The target is a rhodanese-related sulfurtransferase from Actinomycetes.

Target sequence: MTDREPNALDGLVNLRDLGGLPTEGEKTTRPGVLYRSDAPHAGDRVPEGMPQWPPKAVVDLRDTVEEEEREHPLAWSSSVHRIPVMEDLRSGAGRGTSLSLRALYEYLLDGASKRLLEVFRVAVDTEGPVLIHCAAGKDRTGVACALLMRAAGVRSDAVVADYVRTDRNMQHVLQRLDVSPVLPPGVEEAAVDELISAPAAAMEAVLARLDEHQGGAAGWLLAHGASRNEITRWQQRFLSTPE

Starting nanobody, numbered sequentially along the chain: QVQLQESGGGLVQAGGSLTLSCAVSGLKSSYIIVGWFRQAPGKEREFVAAILVRIGFTYYTDSVKGRFTISRDNAKNTVFLQMNSLKPEDTAVYYCAADRVFDASLVLAFTKDGYWGQGTQVTVSS

Predicted structure:
Amino acid sequence: MTDREPNALDGLVNLRDLGGLPTEGEKTTRPGVLYRSDAPHAGDRVPEGMPQWPPKAVVDLRDTVEEEEREHPLAWSSSVHRIPVMEDLRSGAGRGTSLSLRALYEYLLDGASKRLLEVFRVAVDTEGPVLIHCAAGKDRTGVACALLMRAAGVRSDAVVADYVRTDRNMQHVLQRLDVSPVLPPGVEEAAVDELISAPAAAMEAVLARLDEHQGGAAGWLLAHGASRNEITRWQQRFLSTPE
Amino acid sequence: QVQLQESGGGLVQAGGSLTLSCAVSGLKSSYIIVGWFRQAPGKEREFVAAILVRIGFTYYTDSVKGRFTISRDNAKNTVFLQMNSLKPEDTAVYYCAADRVFDASLVLAFTKDGYWGQGTQVTVSS
Repeated sequence: MTDREPNALDGLVNLRDLGGLPTEGEKTTRPGVLYRSDAPHAGDRVPEGMPQWPPKAVVDLRDTVEEEEREHPLAWSSSVHRIPVMEDLRSGAGRGTSLSLRALYEYLLDGASKRLLEVFRVAVDTEGPVLIHCAAGKDRTGVACALLMRAAGVRSDAVVADYVRTDRNMQHVLQRLDVSPVLPPGVEEAAVDELISAPAAAMEAVLARLDEHQGGAAGWLLAHGASRNEITRWQQRFLSTPE
Repeated sequence: QVQLQESGGGLVQAGGSLTLSCAVSGLKSSYIIVGWFRQAPGKEREFVAAILVRIGFTYYTDSVKGRFTISRDNAKNTVFLQMNSLKPEDTAVYYCAADRVFDASLVLAFTKDGYWGQGTQVTVSS
């Protein structure tokens, strides 16, 4: 018991395979294609239960300075793609806007389209599992994964259900990040709870915005420079074949 | 090597205005949160306002909404707190704090590894 009690801090705590999700058709997503997680650290335990580990490629969505100078822990074994989705965002574009997860996610969709297209292309062009992560695997990762899942026709309720799974992992994520918030009296606790959680409503806003775009998420990708061939290849790669 | 340099405190009559400045150096990140906290005598330090510096998202405690504005100077990495319609209840030592954001959703989480200034006194007389 004491020897193999899981230690939440010695390995990834928000890792999952996005296989087996229902789509709007009869297909489901294939396991071993798209993974998501919190940030890997050197010395992390090798995870169990993944169809293939290490992944073929890693998409690291973090700001360059969040990585701190060190080689990515998976660079030895995986092709690492550094795609910092927030570095291209226009300075000051959020002026006058209250901070909320909804505002942030809409800002990512509007301002990071070039970087999100790069993420899509890595997923399309990799023959093997692709891991997408940021620091926590919640917000930047959630938006990127929602785009890719909706472009393949994963049902909106399944995308939301996957996103909210992060919520139960957030205590361990915060512990691994060594985050100890100093929130003196006067800060609204409800606003803080939203920001450290994975509320369904924040992801529903992302999906509404994608679904309202002409052609949905696939249309969004096309409008930002993807080809129809790339969309088709993604669907073929991510979705199970009909029986 | 991270340094926070506060300035702009002083004595002002009720209804008056002051601008506090916080110069942040040595913290190189696309995501820096800068906040102002205050501590009145005999009370705990309380949050006043914060800005996600590059993007410009802001957050205010209720007691200062509409009276205080947090902003930044793009060129100098300096954050300002414009305090208008000051009341005697605003009398406190005002502290600047800065931290790196580990995930965009953690912008209000000033961690134990965050940086704090020495404080500047604001006194509002009747």

All structures and outcomes here are computed predictions, and none has been tested experimentally.

The first round gives the binder glycine in place of Tyr31, isoleucine in place of both Ala104 and Val107, and glutamine in place of Lys112. On the target, the tyrosine touches Asp63 and Met86, the alanine Leu104, and the valine Leu99 and Leu195, while the lysine forms a salt bridge with Asp178. The binder bearing these mutations is predicted to stick about as well as the starting design, which stays. Its Ile104 additionally reaches target Met86 and Asp139, but Ile107 keeps only target Leu99, and positions 31 and 112 disengage. Gains and losses may cancel.

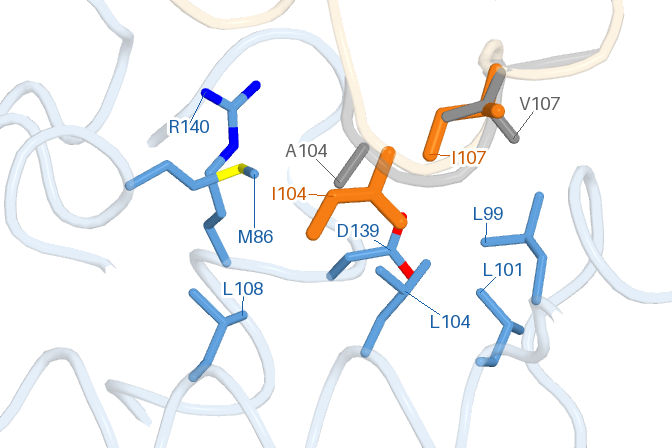
Isoleucines in place of binder Ala104 and Val107 near target Met86, Leu99 and Leu104, with old side chains gray, new ones orange and target residues blue. In every panel, a dashed line is a polar contact in that particular model; the text follows the consensus of the predictions, so the two can differ.

Round two puts arginine in place of Ser30 and isoleucine in place of Ser105. The first serine hydrogen-bonds to target Asp63, the second to target Asp139 and Leu195. Against the starting design, predicted binding is roughly a tie, and neither mutation is kept. The arginine rests on target Glu87 and the isoleucine on target Met170 and Leu174, so packing may compensate for the lost hydrogen bonds.

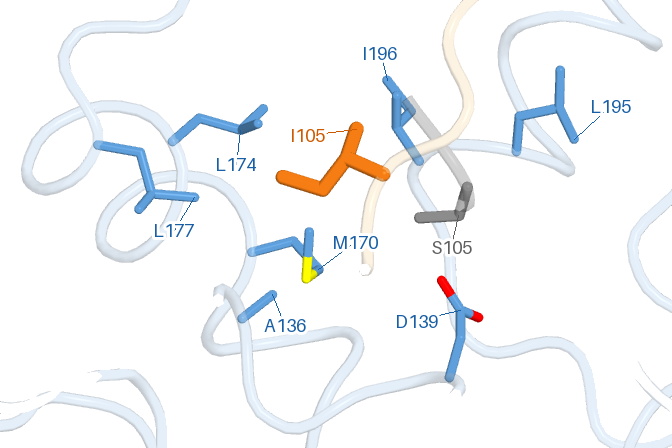
Isoleucine in place of binder Ser105, with target Asp139, Met170 and Leu174.

Round three tries valine in place of Ser29, which grazes target Val65, and tyrosine in place of Ile55. This CDR2 isoleucine lies against target Tyr107 and makes backbone hydrogen bonds with target Ala93 and Gly94. The double substitution reduces predicted affinity and is dropped. The variant cannot be placed reliably on the target, so there are no new contacts to explain why.

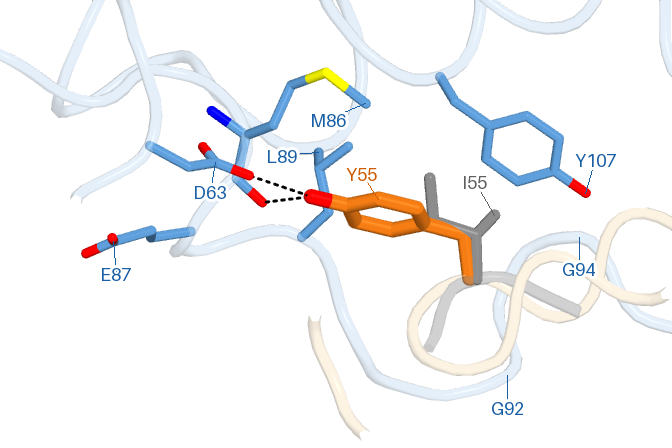
Tyrosine in place of binder Ile55, with target Gly94 and Tyr107.

Round four brings leucine in place of Ser29, tyrosine in place of Phe102, aspartate in place of Ser105 and tyrosine in place of Leu108. Beyond the serine contacts already described, Phe102 meets target Arg140 and Val179, and Leu108 meets target Leu195. The model reports impaired binding, and the starting design stands. No dependable pose emerges, though an aspartate beside target Asp139 could plausibly be repelled.

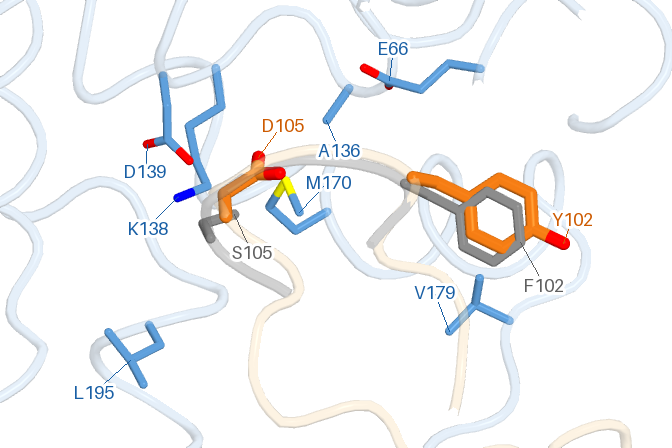
Aspartate in place of binder Ser105 and tyrosine in place of Phe102, with target Asp139 and Val179.

Round five has arginine in place of Lys28, leucine in place of Arg54, phenylalanine in place of Ile55 and tryptophan in place of Leu108. Lys28 only brushes target Val65, whereas Arg54 hydrogen-bonds along a target loop at Glu87, Leu89, Ser91 and Gly92. This binder is expected to stick far worse than the starting design and is discarded. Its placement is uncertain; the larger rings may crowd target Tyr107 and Leu195, but no single mutation can be blamed.

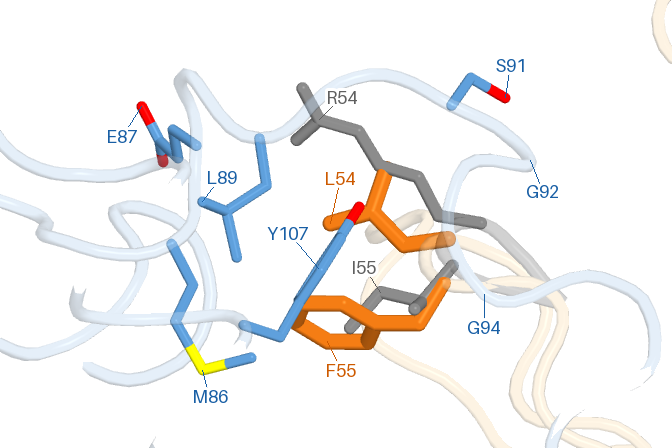
Leucine in place of binder Arg54 and phenylalanine in place of Ile55, overlaid on the earlier pose with target Glu87, Ser91 and Tyr107.

Round six combines phenylalanine in place of Ala109, which touches target Pro181, with glutamine in place of Lys112, the partner of target Asp178. Set against the starting design, computed binding comes out about even, so the pair is not adopted. The ring extends to target Val192 and Ile196, and the glutamine meets target Ser180. Losing the salt bridge and contacts with target Gly186 and Ala191 may offset this.

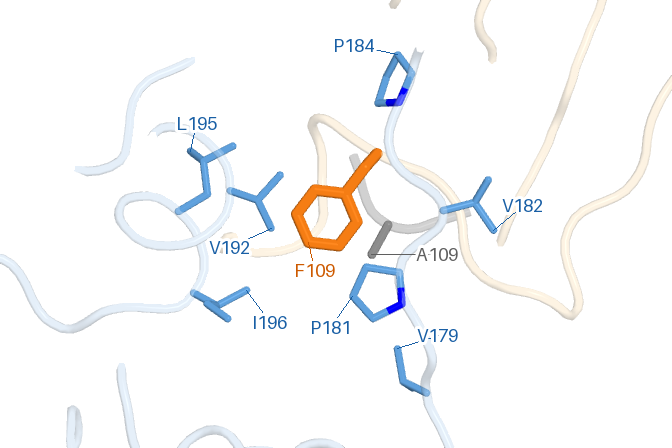
Phenylalanine in place of binder Ala109, with target Pro181, Val192 and Ile196.

Round seven tests just asparagine in place of Ile55, the residue against target Tyr107. The substitution sharply reduces predicted affinity and is rejected. There is no reliable pose to inspect, but a polar amide is probably a poor replacement for hydrocarbon beside that aromatic ring.

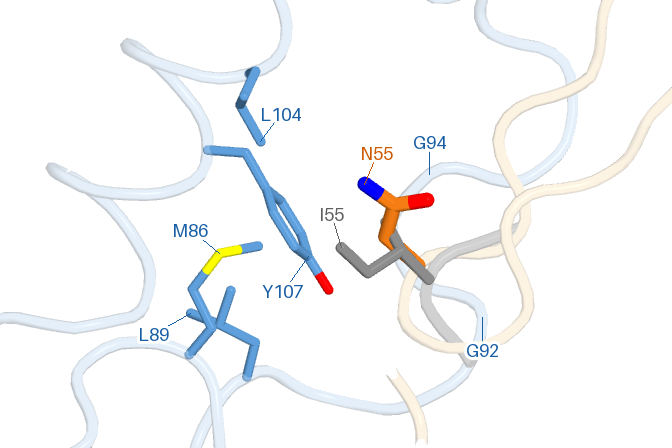
Asparagine in place of binder Ile55, overlaid on the earlier pose with target Gly94 and Tyr107.

Round eight introduces glycine in place of Arg54, proline in place of Ile55, isoleucine in place of Ala104 and glutamine in place of Lys112. The old CDR2 pair holds the target loop between Glu87 and Gly94, and the other two meet target Leu104 and Asp178. The model reports improved binding, making this the best design so far. Gly54 retains the backbone bond to target Gly92, while Pro55 bonds with target Gly94 and Arg95 and still lies against Tyr107. Ile104 again adds target Met86 and Asp139, and Gln112 makes no lasting contact. A flexible glycine beside a rigid proline may shape CDR2 to the target loop. The other two mutations appeared in round one's tie, which fits that reading without proving it.

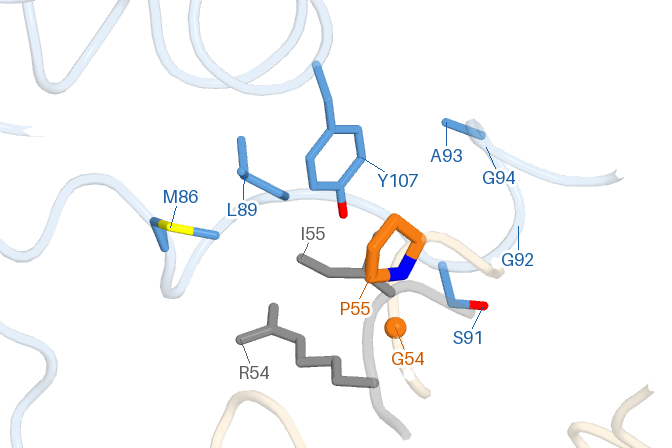
Glycine in place of binder Arg54 and proline in place of Ile55, with target Gly92, Gly94 and Tyr107.

On that design, round nine puts serine in place of Thr111 and alanine in place of Gly114, neither of which now touches the target consistently. The resulting binder is predicted to stick better, and both mutations carry forward. The new residues make no lasting contact either, but binder Arg72 regains its hydrogen bond to target Ser91, and binder Ser105 engages target Leu195 and Ile196. Direct contacts do not explain the gain; CDR3 may settle differently.

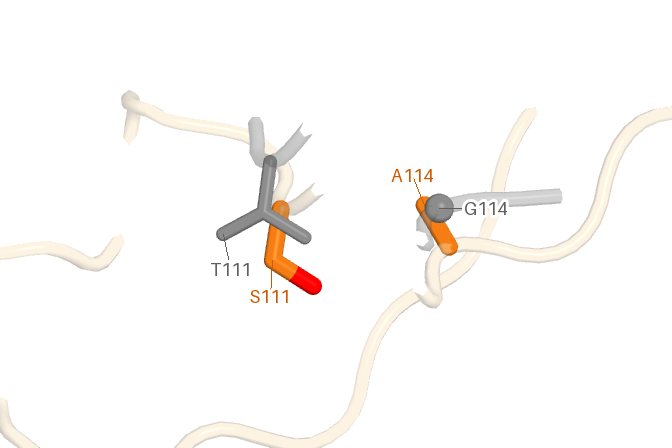
Serine in place of binder Thr111 and alanine in place of Gly114, with no target residue near enough to draw.

Round ten tries arginine in place of Pro55, which pairs with the target backbone from Ala93 to Arg95 and touches Tyr107. In predicted binding, the advantage goes heavily to the best design so far, and proline stays. The variant finds no convincing pose. As with asparagine, a polar side chain seems unsuited here, and arginine adds length and charge.

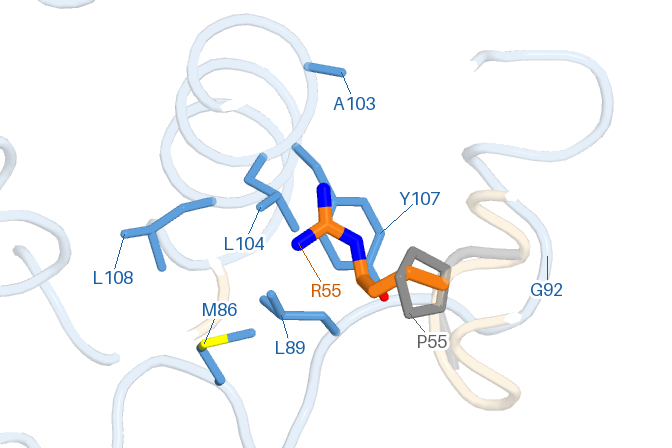
Arginine in place of binder Pro55, overlaid on the earlier pose with target Met86, Leu89 and Tyr107.

Round eleven uses leucine in place of Gly54 and phenylalanine in place of Tyr59. The glycine bonds to target Ser91 and Gly92; the tyrosine covers target Val187 and Ala191 and hydrogen-bonds to the Glu188 backbone. These substitutions greatly reduce modelled affinity and are dropped. With the pose unresolved, I can only suspect that leucine hinders the close backbone approach, or that the tyrosine hydroxyl is missed.

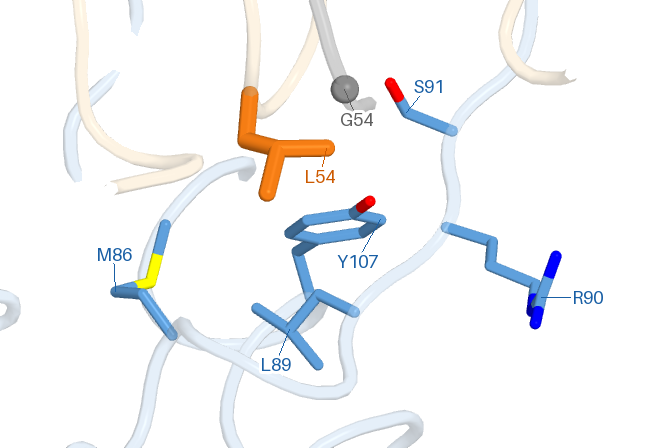
Leucine in place of binder Gly54, with target Leu89, Arg90 and Ser91.

Round twelve returns to phenylalanine in place of Ala109, this time alone. The alanine now only skims target Val182 and Pro184. The model indicates improved binding, and the mutation joins the best design so far. The ring lies across target Pro181, Val182, Leu183 and Val192, probably burying a hydrophobic patch that a methyl group cannot cover. Given the tie in round six, its benefit appears to depend on the surrounding sequence.

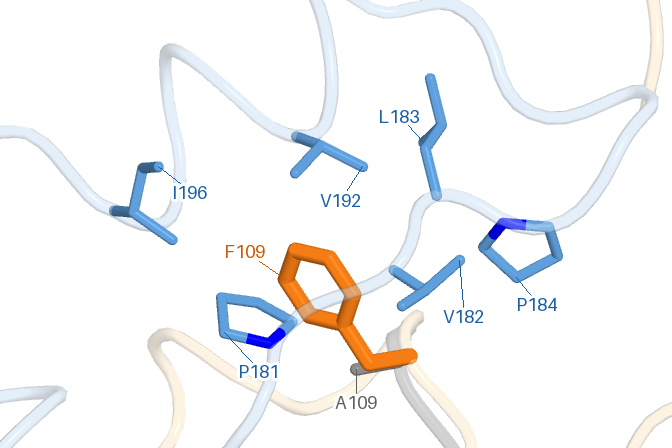
Phenylalanine in place of binder Ala109, with target Pro181, Val182, Leu183 and Val192.

Round thirteen puts leucine in place of Pro55, at the target loop, and tyrosine in place of Phe57, which nestles among target Gly94, Thr97, Leu99, Ala103, Leu104 and Tyr107. This binder is predicted to stick far worse than the best design so far and is set aside. The pose shifts, leaving Leu55 grazing target Leu89 and Tyr57 on only target Gly94 and Leu99. Either losing proline's constraint or pushing a hydroxyl into a largely nonpolar pocket could be responsible.

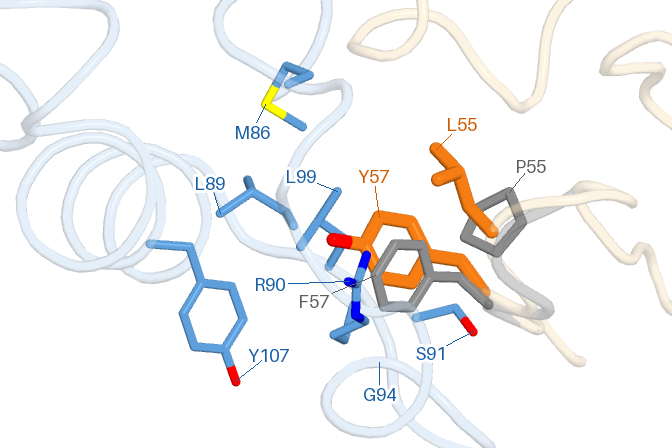
Leucine in place of binder Pro55 and tyrosine in place of Phe57, with the old binder overlaid on the new pose near target Leu89, Leu99 and Tyr107.

Round fourteen has phenylalanine in place of Leu108, which touches target Leu99, Val187 and Leu195, and valine in place of Phe109 on its hydrophobic patch. Predicted binding strongly favors the best design so far, which is retained. Phe108 misses target Val187, and Val109 reaches only target Pro181. Moving the ring one position earlier apparently cannot replace the lost packing.

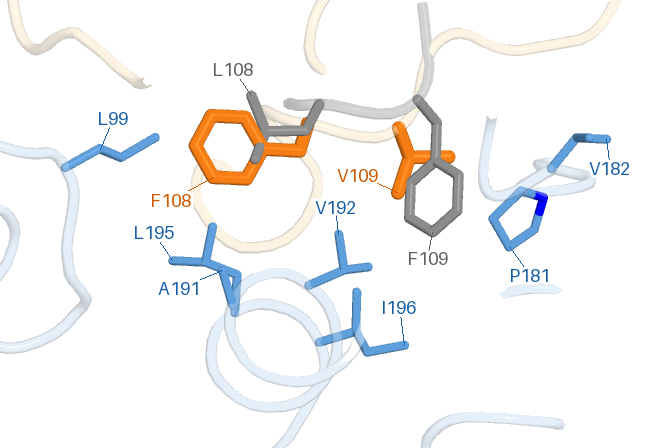
Phenylalanine in place of binder Leu108 and valine in place of Phe109, with target Leu99, Pro181 and Leu195.

Round fifteen tries threonine in place of both Lys28 and Ser105, phenylalanine in place of Leu108 and alanine in place of Phe109. The lysine has no regular partner, the serine engages target Lys138, Leu195 and Ile196, and the hydrophobic pair sits as before. The substitutions greatly reduce predicted affinity, and none is kept. Thr28 stays free, Thr105 leans on target Asp139 without the serine's hydrogen bonds, and positions 108 and 109 lose the same contacts as in the previous round. That repetition suggests the hydrophobic packing matters, though nothing here isolates it.

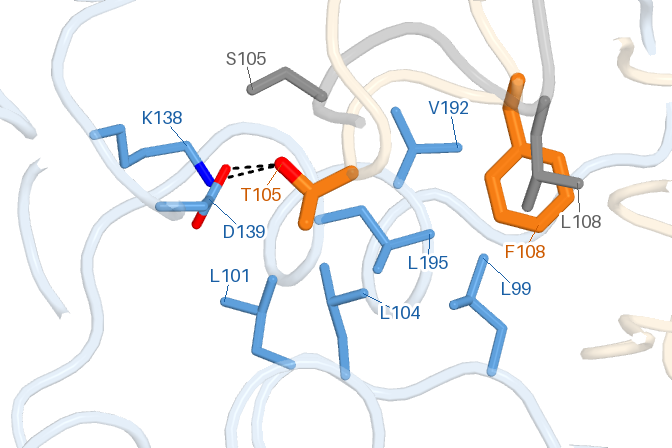
Threonine in place of binder Ser105 and phenylalanine in place of Leu108, with target Leu99, Lys138, Asp139 and Leu195.

The best design overall comes from round twelve and is predicted to bind far better than the start, with a confidently modelled interface. Its new residues are Gly54, Pro55, Ile104, Phe109, Ser111, Gln112 and Ala114.

Final sequence: QVQLQESGGGLVQAGGSLTLSCAVSGLKSSYIIVGWFRQAPGKEREFVAAILVGPGFTYYTDSVKGRFTISRDNAKNTVFLQMNSLKPEDTAVYYCAADRVFDISLVLFFSQDAYWGQGTQVTVSS

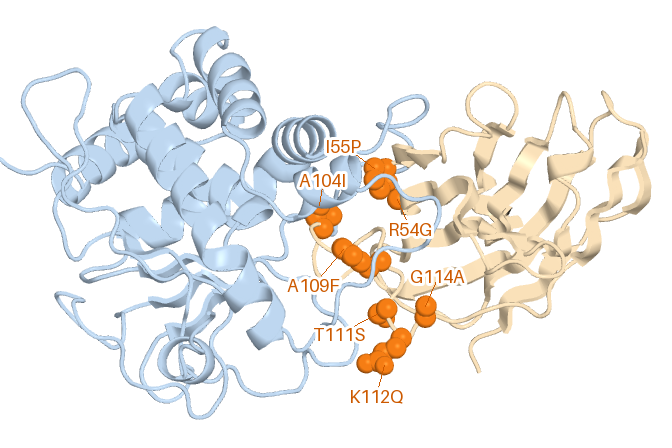
The whole final complex, with the target pale blue, the binder pale orange and side chains that differ from the start as orange spheres.

The predictions favor a binder whose CDR2 pairs backbone to backbone with the target loop between Gly92 and Leu99. That works best with glycine at binder position 54 and a compact, nonpolar proline at 55, alongside Phe57 in its pocket and Tyr59 against target Val187 and Ala191. In CDR3 they favor hydrophobic Leu108 and aromatic Phe109, the latter being the only gain traced to a single mutation. Nonpolar Ile104, hydrogen-bonding Ser105 and the small pair Ser111 and Ala114 accompany them, and the salt bridge to target Asp178 appears dispensable. The clearest thing to avoid is a polar or charged residue at binder position 55. Aromatics or leucine there, leucine at 54, tyrosine at 57, aromatics at 108 and shrinking Phe109 also look unfavorable, although each was tried only alongside other mutations.